# Mutating a helical minibinder against the thioesterase YigI

Target, the medium/long-chain acyl-CoA thioesterase YigI from Alphaproteobacteria (possibly one domain of it): MNMKGPVIAPLDLTPSTDPRIDELNKIGFNHLIDLSLVRWSEDDCLVRLQLSPQHLNPAGLVHGGVFSTMLDVVLAMTGSYSPPPLALMPGLTLNLNTQFISAATAEDKDVFATARKTGGGRSVFFASGEVVAADGRLLASATGTFKPGRQPSS

Starting binder, 90 residues: HENFGVDADELPEIREGFRKQMETMQALIRRFEAYVEEAEKNGEGSEEAREQARRNLEQMKENYPQVREELEELIEVFEEEVEEKEEESS

Predicted starting complex, target first:
Amino acid sequence: MNMKGPVIAPLDLTPSTDPRIDELNKIGFNHLIDLSLVRWSEDDCLVRLQLSPQHLNPAGLVHGGVFSTMLDVVLAMTGSYSPPPLALMPGLTLNLNTQFISAATAEDKDVFATARKTGGGRSVFFASGEVVAADGRLLASATGTFKPGRQPSS
Amino acid sequence: HENFGVDADELPEIREGFRKQMETMQALIRRFEAYVEEAEKNGEGSEEAREQARRNLEQMKENYPQVREELEELIEVFEEEVEEKEEESS
């Protein structure tokens, strides 16, 4: 019997209706690993990872690097939101520090990450965030430093 | 090139962000430590699970000074960048 770990408040899983998000989810490294952006707004960013055998180590536990990837994505995005019609451009990671708290297995089915900006200026921002299971179990946490995403030149 | 585009007027907010980030990490460590202590007192989970939680807590505590050092180094780079820009403008 495993400890559940600390539990945080249930996440609001409501997806954005922003079609730019659907386009981002169709391509790139995130798509390759089944990581999808669920919501990105001025207030928050939420990503989902649908668990599959590719995420597990030989013991059947989700690799810590998977959590770090989720956190890198969600922290970099949370400080880089742009309203339509601007492109959604994730930030650039300068530093990411992850704390591993509890394990996850395929029985968890999905894991989620959310983040918030915790400070900085216009050129560099700080963020923090968490990876949680659907039941609210805290799996990992991170802090990081980022440059905000840049809009492409016309 | 290593320029991050940081201007002198941003440095106070960046230093405050550093402080808040370290406070956030300390708060997480304290919250997890309280959770581990409560689980031990109540016999929650298996002995193996409680041992793993203790190891995770110790790792978090060991990580804290390393994270602080990395952030201090990054802030020093930002400060040097600003100082260099001011010297070039004088």

All structures and binding outcomes here were predicted by computation, and none came from an assay.

The site comprised a face of the target's β-sheet and its neighboring loops. Two binder helices lay across strands bearing Asn95, Gln99, Phe126, Thr143 and Thr145. At one end, acidic binder residues met the target loop containing Arg122 and Ser123. At the other, the helices reached target Ile101 and the target's N-terminal segment.

All mutations were in the binder, and each variant was built on and compared with the best design so far.

## Step 1: p.Gly5Tyr + p.Leu71Arg

Predicted affinity was essentially unchanged. Leu71, on helix 2, had only grazed the sheet, whereas arginine hydrogen-bonded to target Asn95 and Thr143. In the binder's opening loop, Tyr5 made a backbone hydrogen bond to target Lys147 in place of glycine's bond to target Ser123, and binder Phe4 lost its hold on target Leu94 and Lys147. Gains and losses may have cancelled, and the starting design stayed.

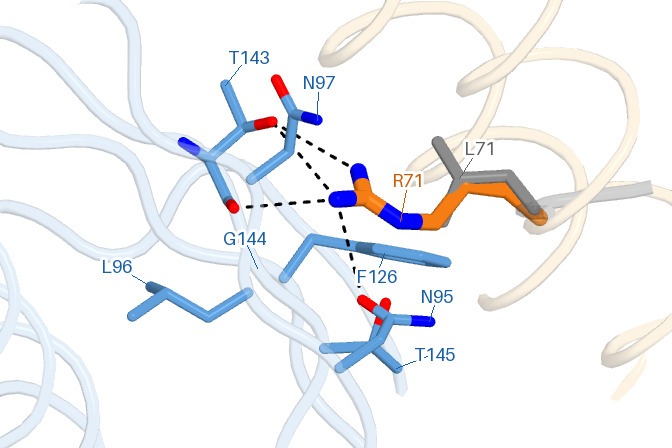
Close-up of p.Leu71Arg near target Asn95, Phe126, Thr143 and Thr145, with the old side chain gray, the new one orange and target residues blue. Here and below, any dashes link polar atoms that lie close in one sampled model; the text goes by what most predictions agree on, which may be fewer bonds.

## Step 2: p.Phe4Tyr + p.Asp9His

This pair ranked about level with the starting design and was not kept. Tyr4 preserved phenylalanine's packing against target Leu94 and its backbone bond to target Lys147. On helix 1, His9 gave up aspartate's salt bridge to target Arg122. That bridge may have been dispensable because binder Asp7 also paired with the arginine.

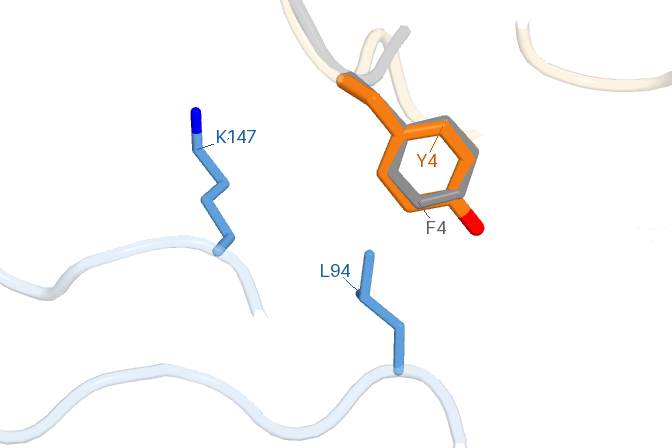
Close-up of p.Phe4Tyr with target Leu94 and Lys147.

## Step 3: p.Glu13Asp + p.Gln52Glu

Predicted affinity increased, and this became the best design so far. On helix 1, Glu13 had brushed target Gly120 and Gly121, and the shorter aspartate brushed only Gly120. Position 52, on helix 2, gained a negative charge but had no lasting target contact before or after. Binder Met25 also drew away from target Gln99. These contacts did not explain the gain.

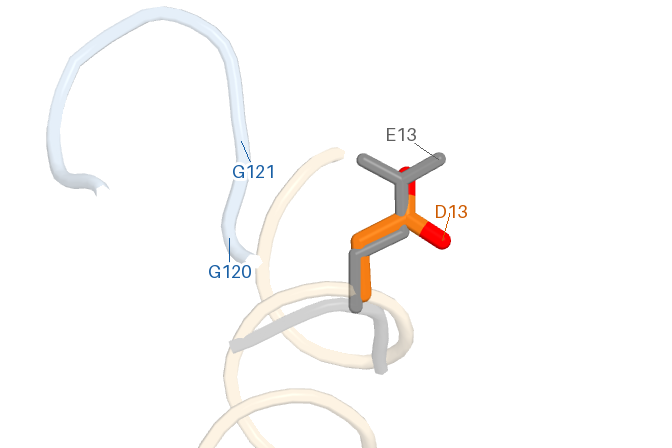
Close-up of p.Glu13Asp beside target Gly120 and Gly121.

## Step 4: p.Tyr35Arg + p.Ala39Tyr

The variant was predicted to bind more tightly, and both helix 1 mutations were carried forward. Tyr35 had lain against target Met3, Gly5 and Pro6, hydrogen-bonding to the Gly5 backbone. Tyr39, replacing an alanine that scarcely reached the target, took over the Gly5 and Pro6 contacts. Arg35 bonded to the backbone of target Val7 and rested against Ile8.

Binder Leu28 also moved from target Ile101 to Glu130 and Leu138, and binder Phe32 gained target Ile8. The pair plausibly gripped more of the target's N-terminal backbone, though neither mutation was tested alone.

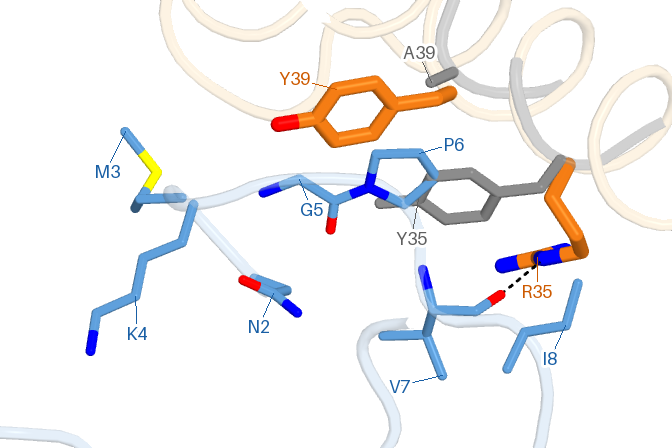
Close-up of p.Tyr35Arg + p.Ala39Tyr along target Asn2 to Ile8, with the old binder laid onto the new pose.

## Step 5: p.Asp13Gly + p.Met60Gln

Predicted affinity fell sharply, and no reliable complex emerged. Met60, on helix 2, had packed against target Ile101, a nonpolar partner less suited to glutamine's amide. Asp13 had hardly met target Gly120, but glycine could have destabilized helix 1. Either might have been responsible, and both were dropped.

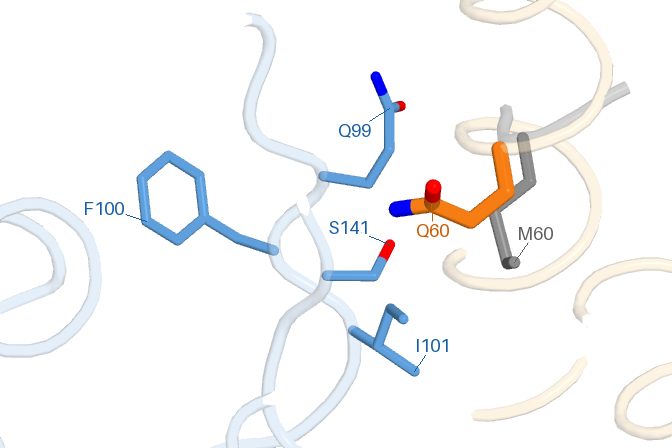
Close-up of p.Met60Gln near target Gln99 and Ile101, with the variant laid onto the earlier design's pose.

## Step 6: p.Leu71Gln + p.Phe78Trp

These helix 2 mutations ranked far lower and left the binding mode uncertain. Phe78 had rested on target Val124 and Thr145, where tryptophan may have been too bulky. Leu71 had only skimmed target Asn95 and Thr145. Since arginine was accommodated there in step 1, polarity at position 71 was an incomplete explanation. The pair was discarded.

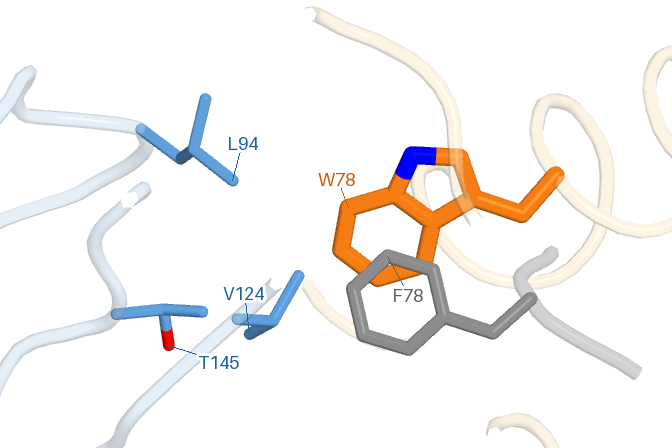
Close-up of p.Phe78Trp with target Leu94, Val124 and Thr145.

## Step 7: p.Gln21Asn

This single mutation was predicted to bind more tightly and gave a new best design so far. From helix 1, Gln21 had packed against target Phe126 and Thr143 and bonded to the backbones of Ala127 and Gly144. Asparagine, one methylene shorter, kept the packing and the Ala127 bond but exchanged Gly144 for a hydrogen bond to target Thr118. The shorter amide apparently fitted this patch better, even though binder Gly5 lost its backbone bond to target Ser123.

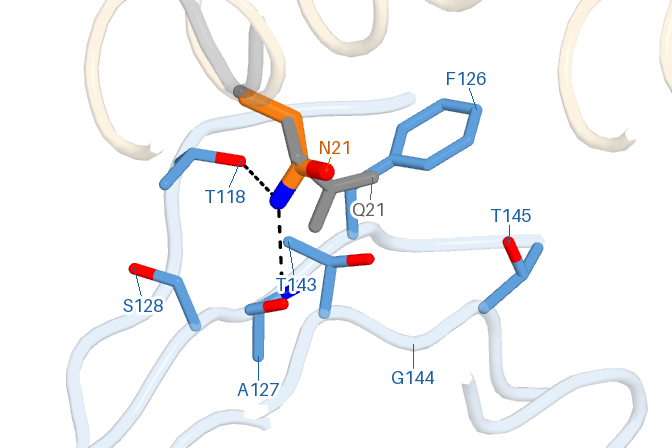
Close-up of p.Gln21Asn among target Thr118, Phe126, Ala127, Thr143 and Gly144.

## Step 8: p.Thr24His

Predicted affinity decreased, so threonine stayed. Thr24, on helix 1, had sat at the edge of contact with target Arg116, Thr118 and Ser128. Histidine pressed against Arg116 and Thr118, and binder Gly5 regained its bond to target Ser123. More contact was thus no guarantee of improvement. The ring may have crowded the neighborhood where binder Asn21 met target Thr118.

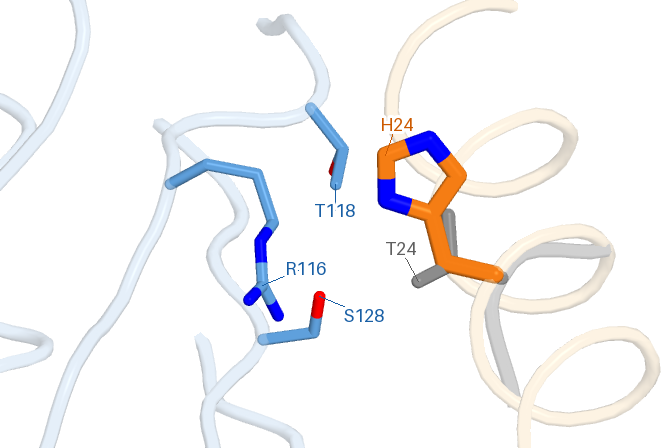
Close-up of p.Thr24His facing target Arg116, Thr118 and Ser128.

## Step 9: p.Val36Met + p.Asn63Gln

The variant ranked lower and was set aside. On helix 2, Asn63 had hydrogen-bonded to target Gln99, which the longer glutamine merely grazed. On helix 1, Met36 lost valine's faint contact with target Pro6. Binder Met25 and Phe32 also lost packing against target Thr143 and Leu138, respectively, so the cost may have been spread across the interface.

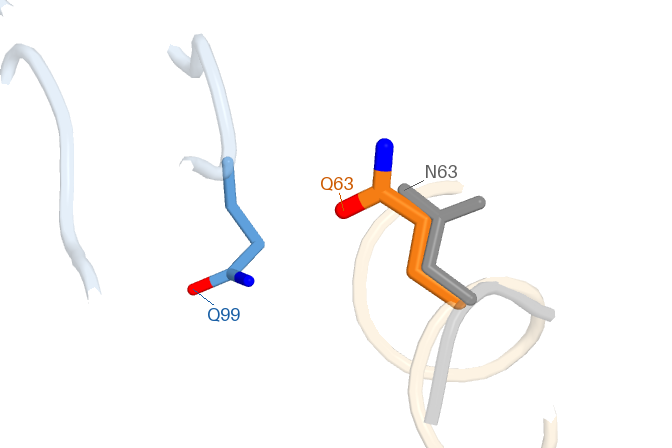
Close-up of p.Asn63Gln with target Gln99.

## Step 10: p.Asn21Ser + p.Leu28Met

This helix 1 pair was predicted to bind more weakly and was not retained. Ser21 kept the hydrogen bond to target Thr118 and the contact with Phe126, but no longer reached Thr143 or the Ala127 backbone. Met28 kept leucine's contact with target Glu130 while losing Leu138. Serine was perhaps too short to span the patch, although the change at position 28 could also have accounted for the decline.

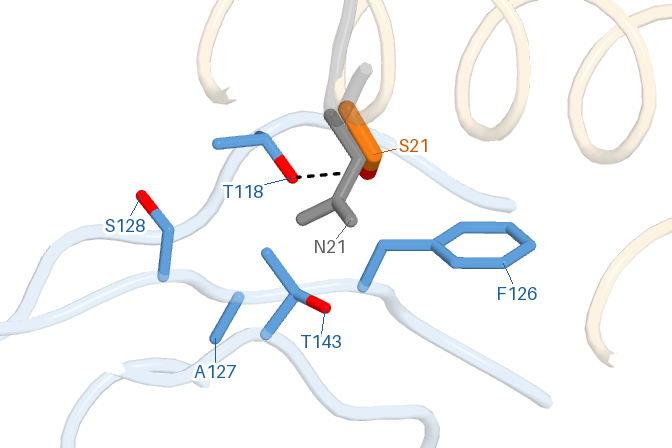
Close-up of p.Asn21Ser with target Thr118, Phe126, Ala127 and Thr143.

## Step 11: p.Glu2Ile + p.Ala53Met

A large decrease in predicted affinity ruled this pair out. Ala53, on helix 2, had packed against target Pro6. Methionine touched both Gly5 and Pro6, possibly crowding a segment already held by binder Tyr39. Position 2, in the opening loop, made no persistent target contact as either residue, so any effect of removing its charge was not visible in the contacts.

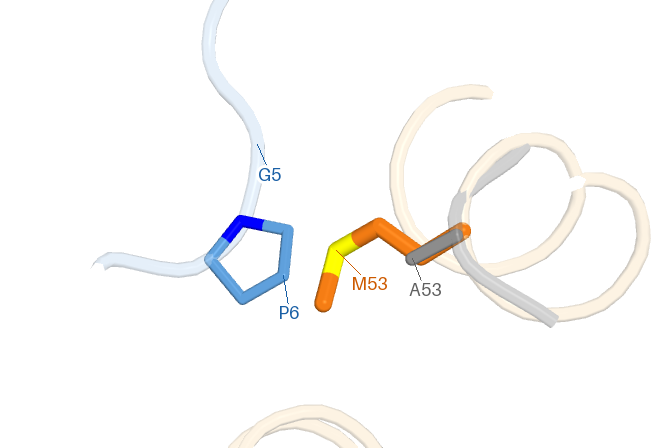
Close-up of p.Ala53Met against target Gly5 and Pro6.

## Step 12: p.Asn3Val + p.Leu74Ala

The design was predicted to bind much more weakly and was dropped. Leu74, on helix 2, had covered target Thr145, which alanine could not reach. Neither asparagine nor valine at loop position 3 held on to the target. Lost packing was the more evident explanation, despite a new bond from binder Tyr39 to the target Val7 backbone.

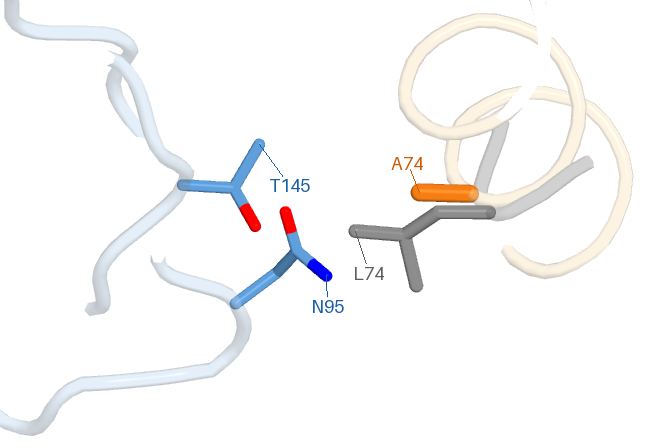
Close-up of p.Leu74Ala near target Asn95 and Thr145.

## Step 13: p.Glu2Ile + p.Arg35Leu

This combination ranked far lower and was rejected. Leu35 lay against target Pro6 but had no side-chain donor to replace arginine's bond to the Val7 backbone. Binder Leu28 also lost target Glu130. Ile2 again stayed clear of the target, yet its presence in both this decline and step 11 meant that position 35 could not take the blame alone.

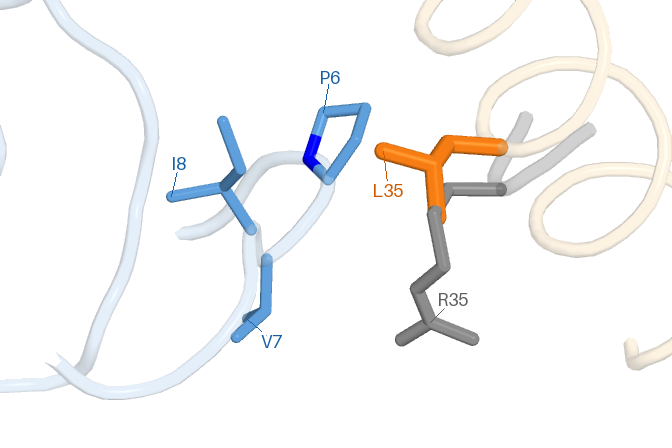
Close-up of p.Arg35Leu beside target Pro6, Val7 and Ile8.

## Step 14: p.Thr24His + p.Asn63His

Predicted affinity decreased steeply, and neither mutation was kept. His24 leaned on target Arg116, which threonine had only brushed. His63 preserved the hydrogen bond to target Gln99 and added packing, while binder Phe32 lost target Ile101. The decline exceeded that of His24 alone, suggesting a further cost from His63. Keeping the Gln99 bond was evidently not enough.

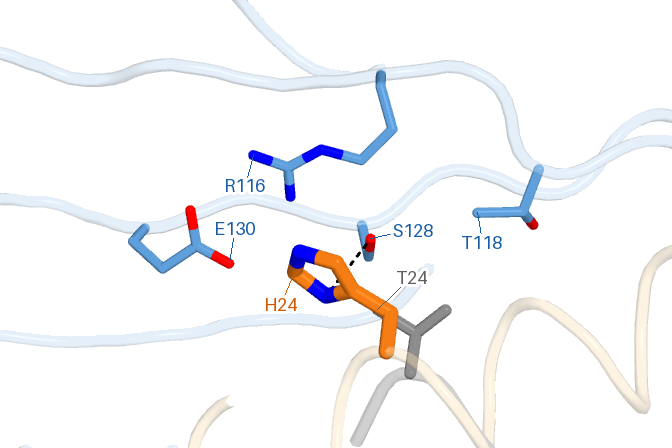
Close-up of p.Thr24His with target Arg116, Thr118, Ser128 and Glu130.

## Step 15: p.Phe18Tyr + p.Asn56Ile

The pair ranked much lower, with no dependable placement on the target, and was discarded. Phe18, on helix 1, had packed against target Phe126, where an added hydroxyl might have lacked room or a partner. Asn56, on helix 2, had touched target Ile101 and hydrogen-bonded to its backbone, a bond that an isoleucine side chain could not make. The two effects could not be separated.

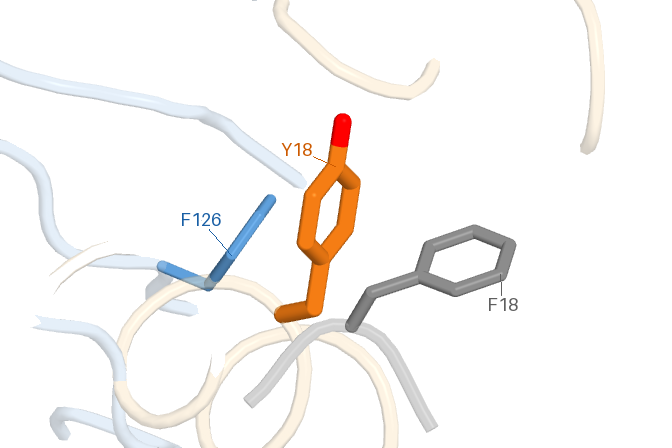
Close-up of p.Phe18Tyr by target Phe126, with the variant laid onto the earlier design's pose.

## Step 16: p.Leu11Arg

This variant was predicted to bind far more weakly, and its position on the target was unresolved. Leu11, on helix 1, had made no stable target contact, so interface contacts offered no explanation. It may have supported the binder's own helix packing, which a charged side chain could disturb. Leucine was retained.

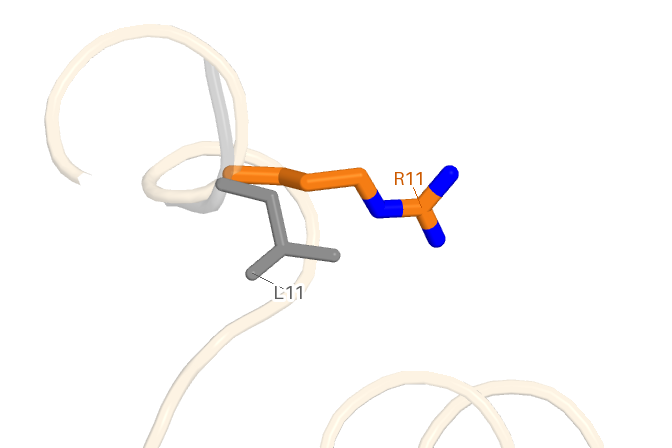
Close-up of p.Leu11Arg, with no target residue near enough to be drawn.

## Step 17: p.Asp9Gly + p.Leu74Ala

Predicted affinity dropped greatly, no trustworthy complex formed, and the pair was not kept. Gly9 removed the side chain that had paired with target Arg122 and may have loosened helix 1. Ala74 removed the one that had covered target Thr145. Loss of the salt bridge was tolerated in step 2, whereas both variants carrying Ala74 fared badly, pointing toward position 74 without isolating it.

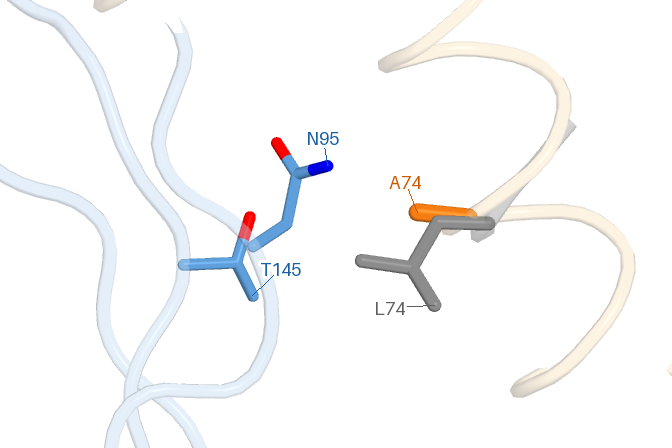
Close-up of p.Leu74Ala with target Asn95 and Thr145.

## The resulting design and what the predictions favored

The overall best came from step 7 and carried p.Glu13Asp + p.Gln21Asn + p.Tyr35Arg + p.Ala39Tyr + p.Gln52Glu. It ranked far higher than the starting binder, with a confidently predicted interface.

Final sequence: HENFGVDADELPDIREGFRKNMETMQALIRRFEARVEEYEKNGEGSEEAREEARRNLEQMKENYPQVREELEELIEVFEEEVEEKEEESS

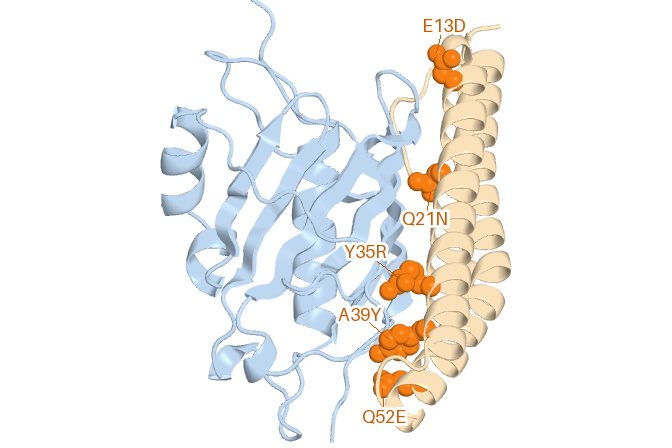
The whole final complex, with the target pale blue, the binder pale orange and side chains that differ from the start shown as orange spheres.

The predictions favored nonpolar cover for the sheet and its margin. Binder Ile14, Phe18 and Ile75 gathered on target Phe126, Leu74 on Thr145, Phe78 on Val124, Leu28 on Leu138, and Phe32 and Met60 on Ile101. Short amides suited the polar partners: binder Asn21 bridged target Thr118 and Ala127, Asn56 met the Ile101 backbone, and Asn63 met Gln99. Of these preferences, only asparagine at position 21 was established by a single mutation.

At one end, the favored arrangement set binder Tyr39 against target Gly5 and Pro6, with binder Arg35 donating a hydrogen bond to the target Val7 backbone. At the other, acidic binder residues 7, 9 and 10 engaged target Arg122 and Ser123, although Asp9 appeared replaceable.

The clearest things to avoid were histidine at binder position 24 and arginine at position 11. With less certainty, because the mutations came in pairs, the predictions also disfavored shrinking Leu74, replacing Glu2 with isoleucine, enlarging residues 18, 53, 63 or 78, removing hydrogen-bonding groups at 35 or 56, and putting glycine into helix 1.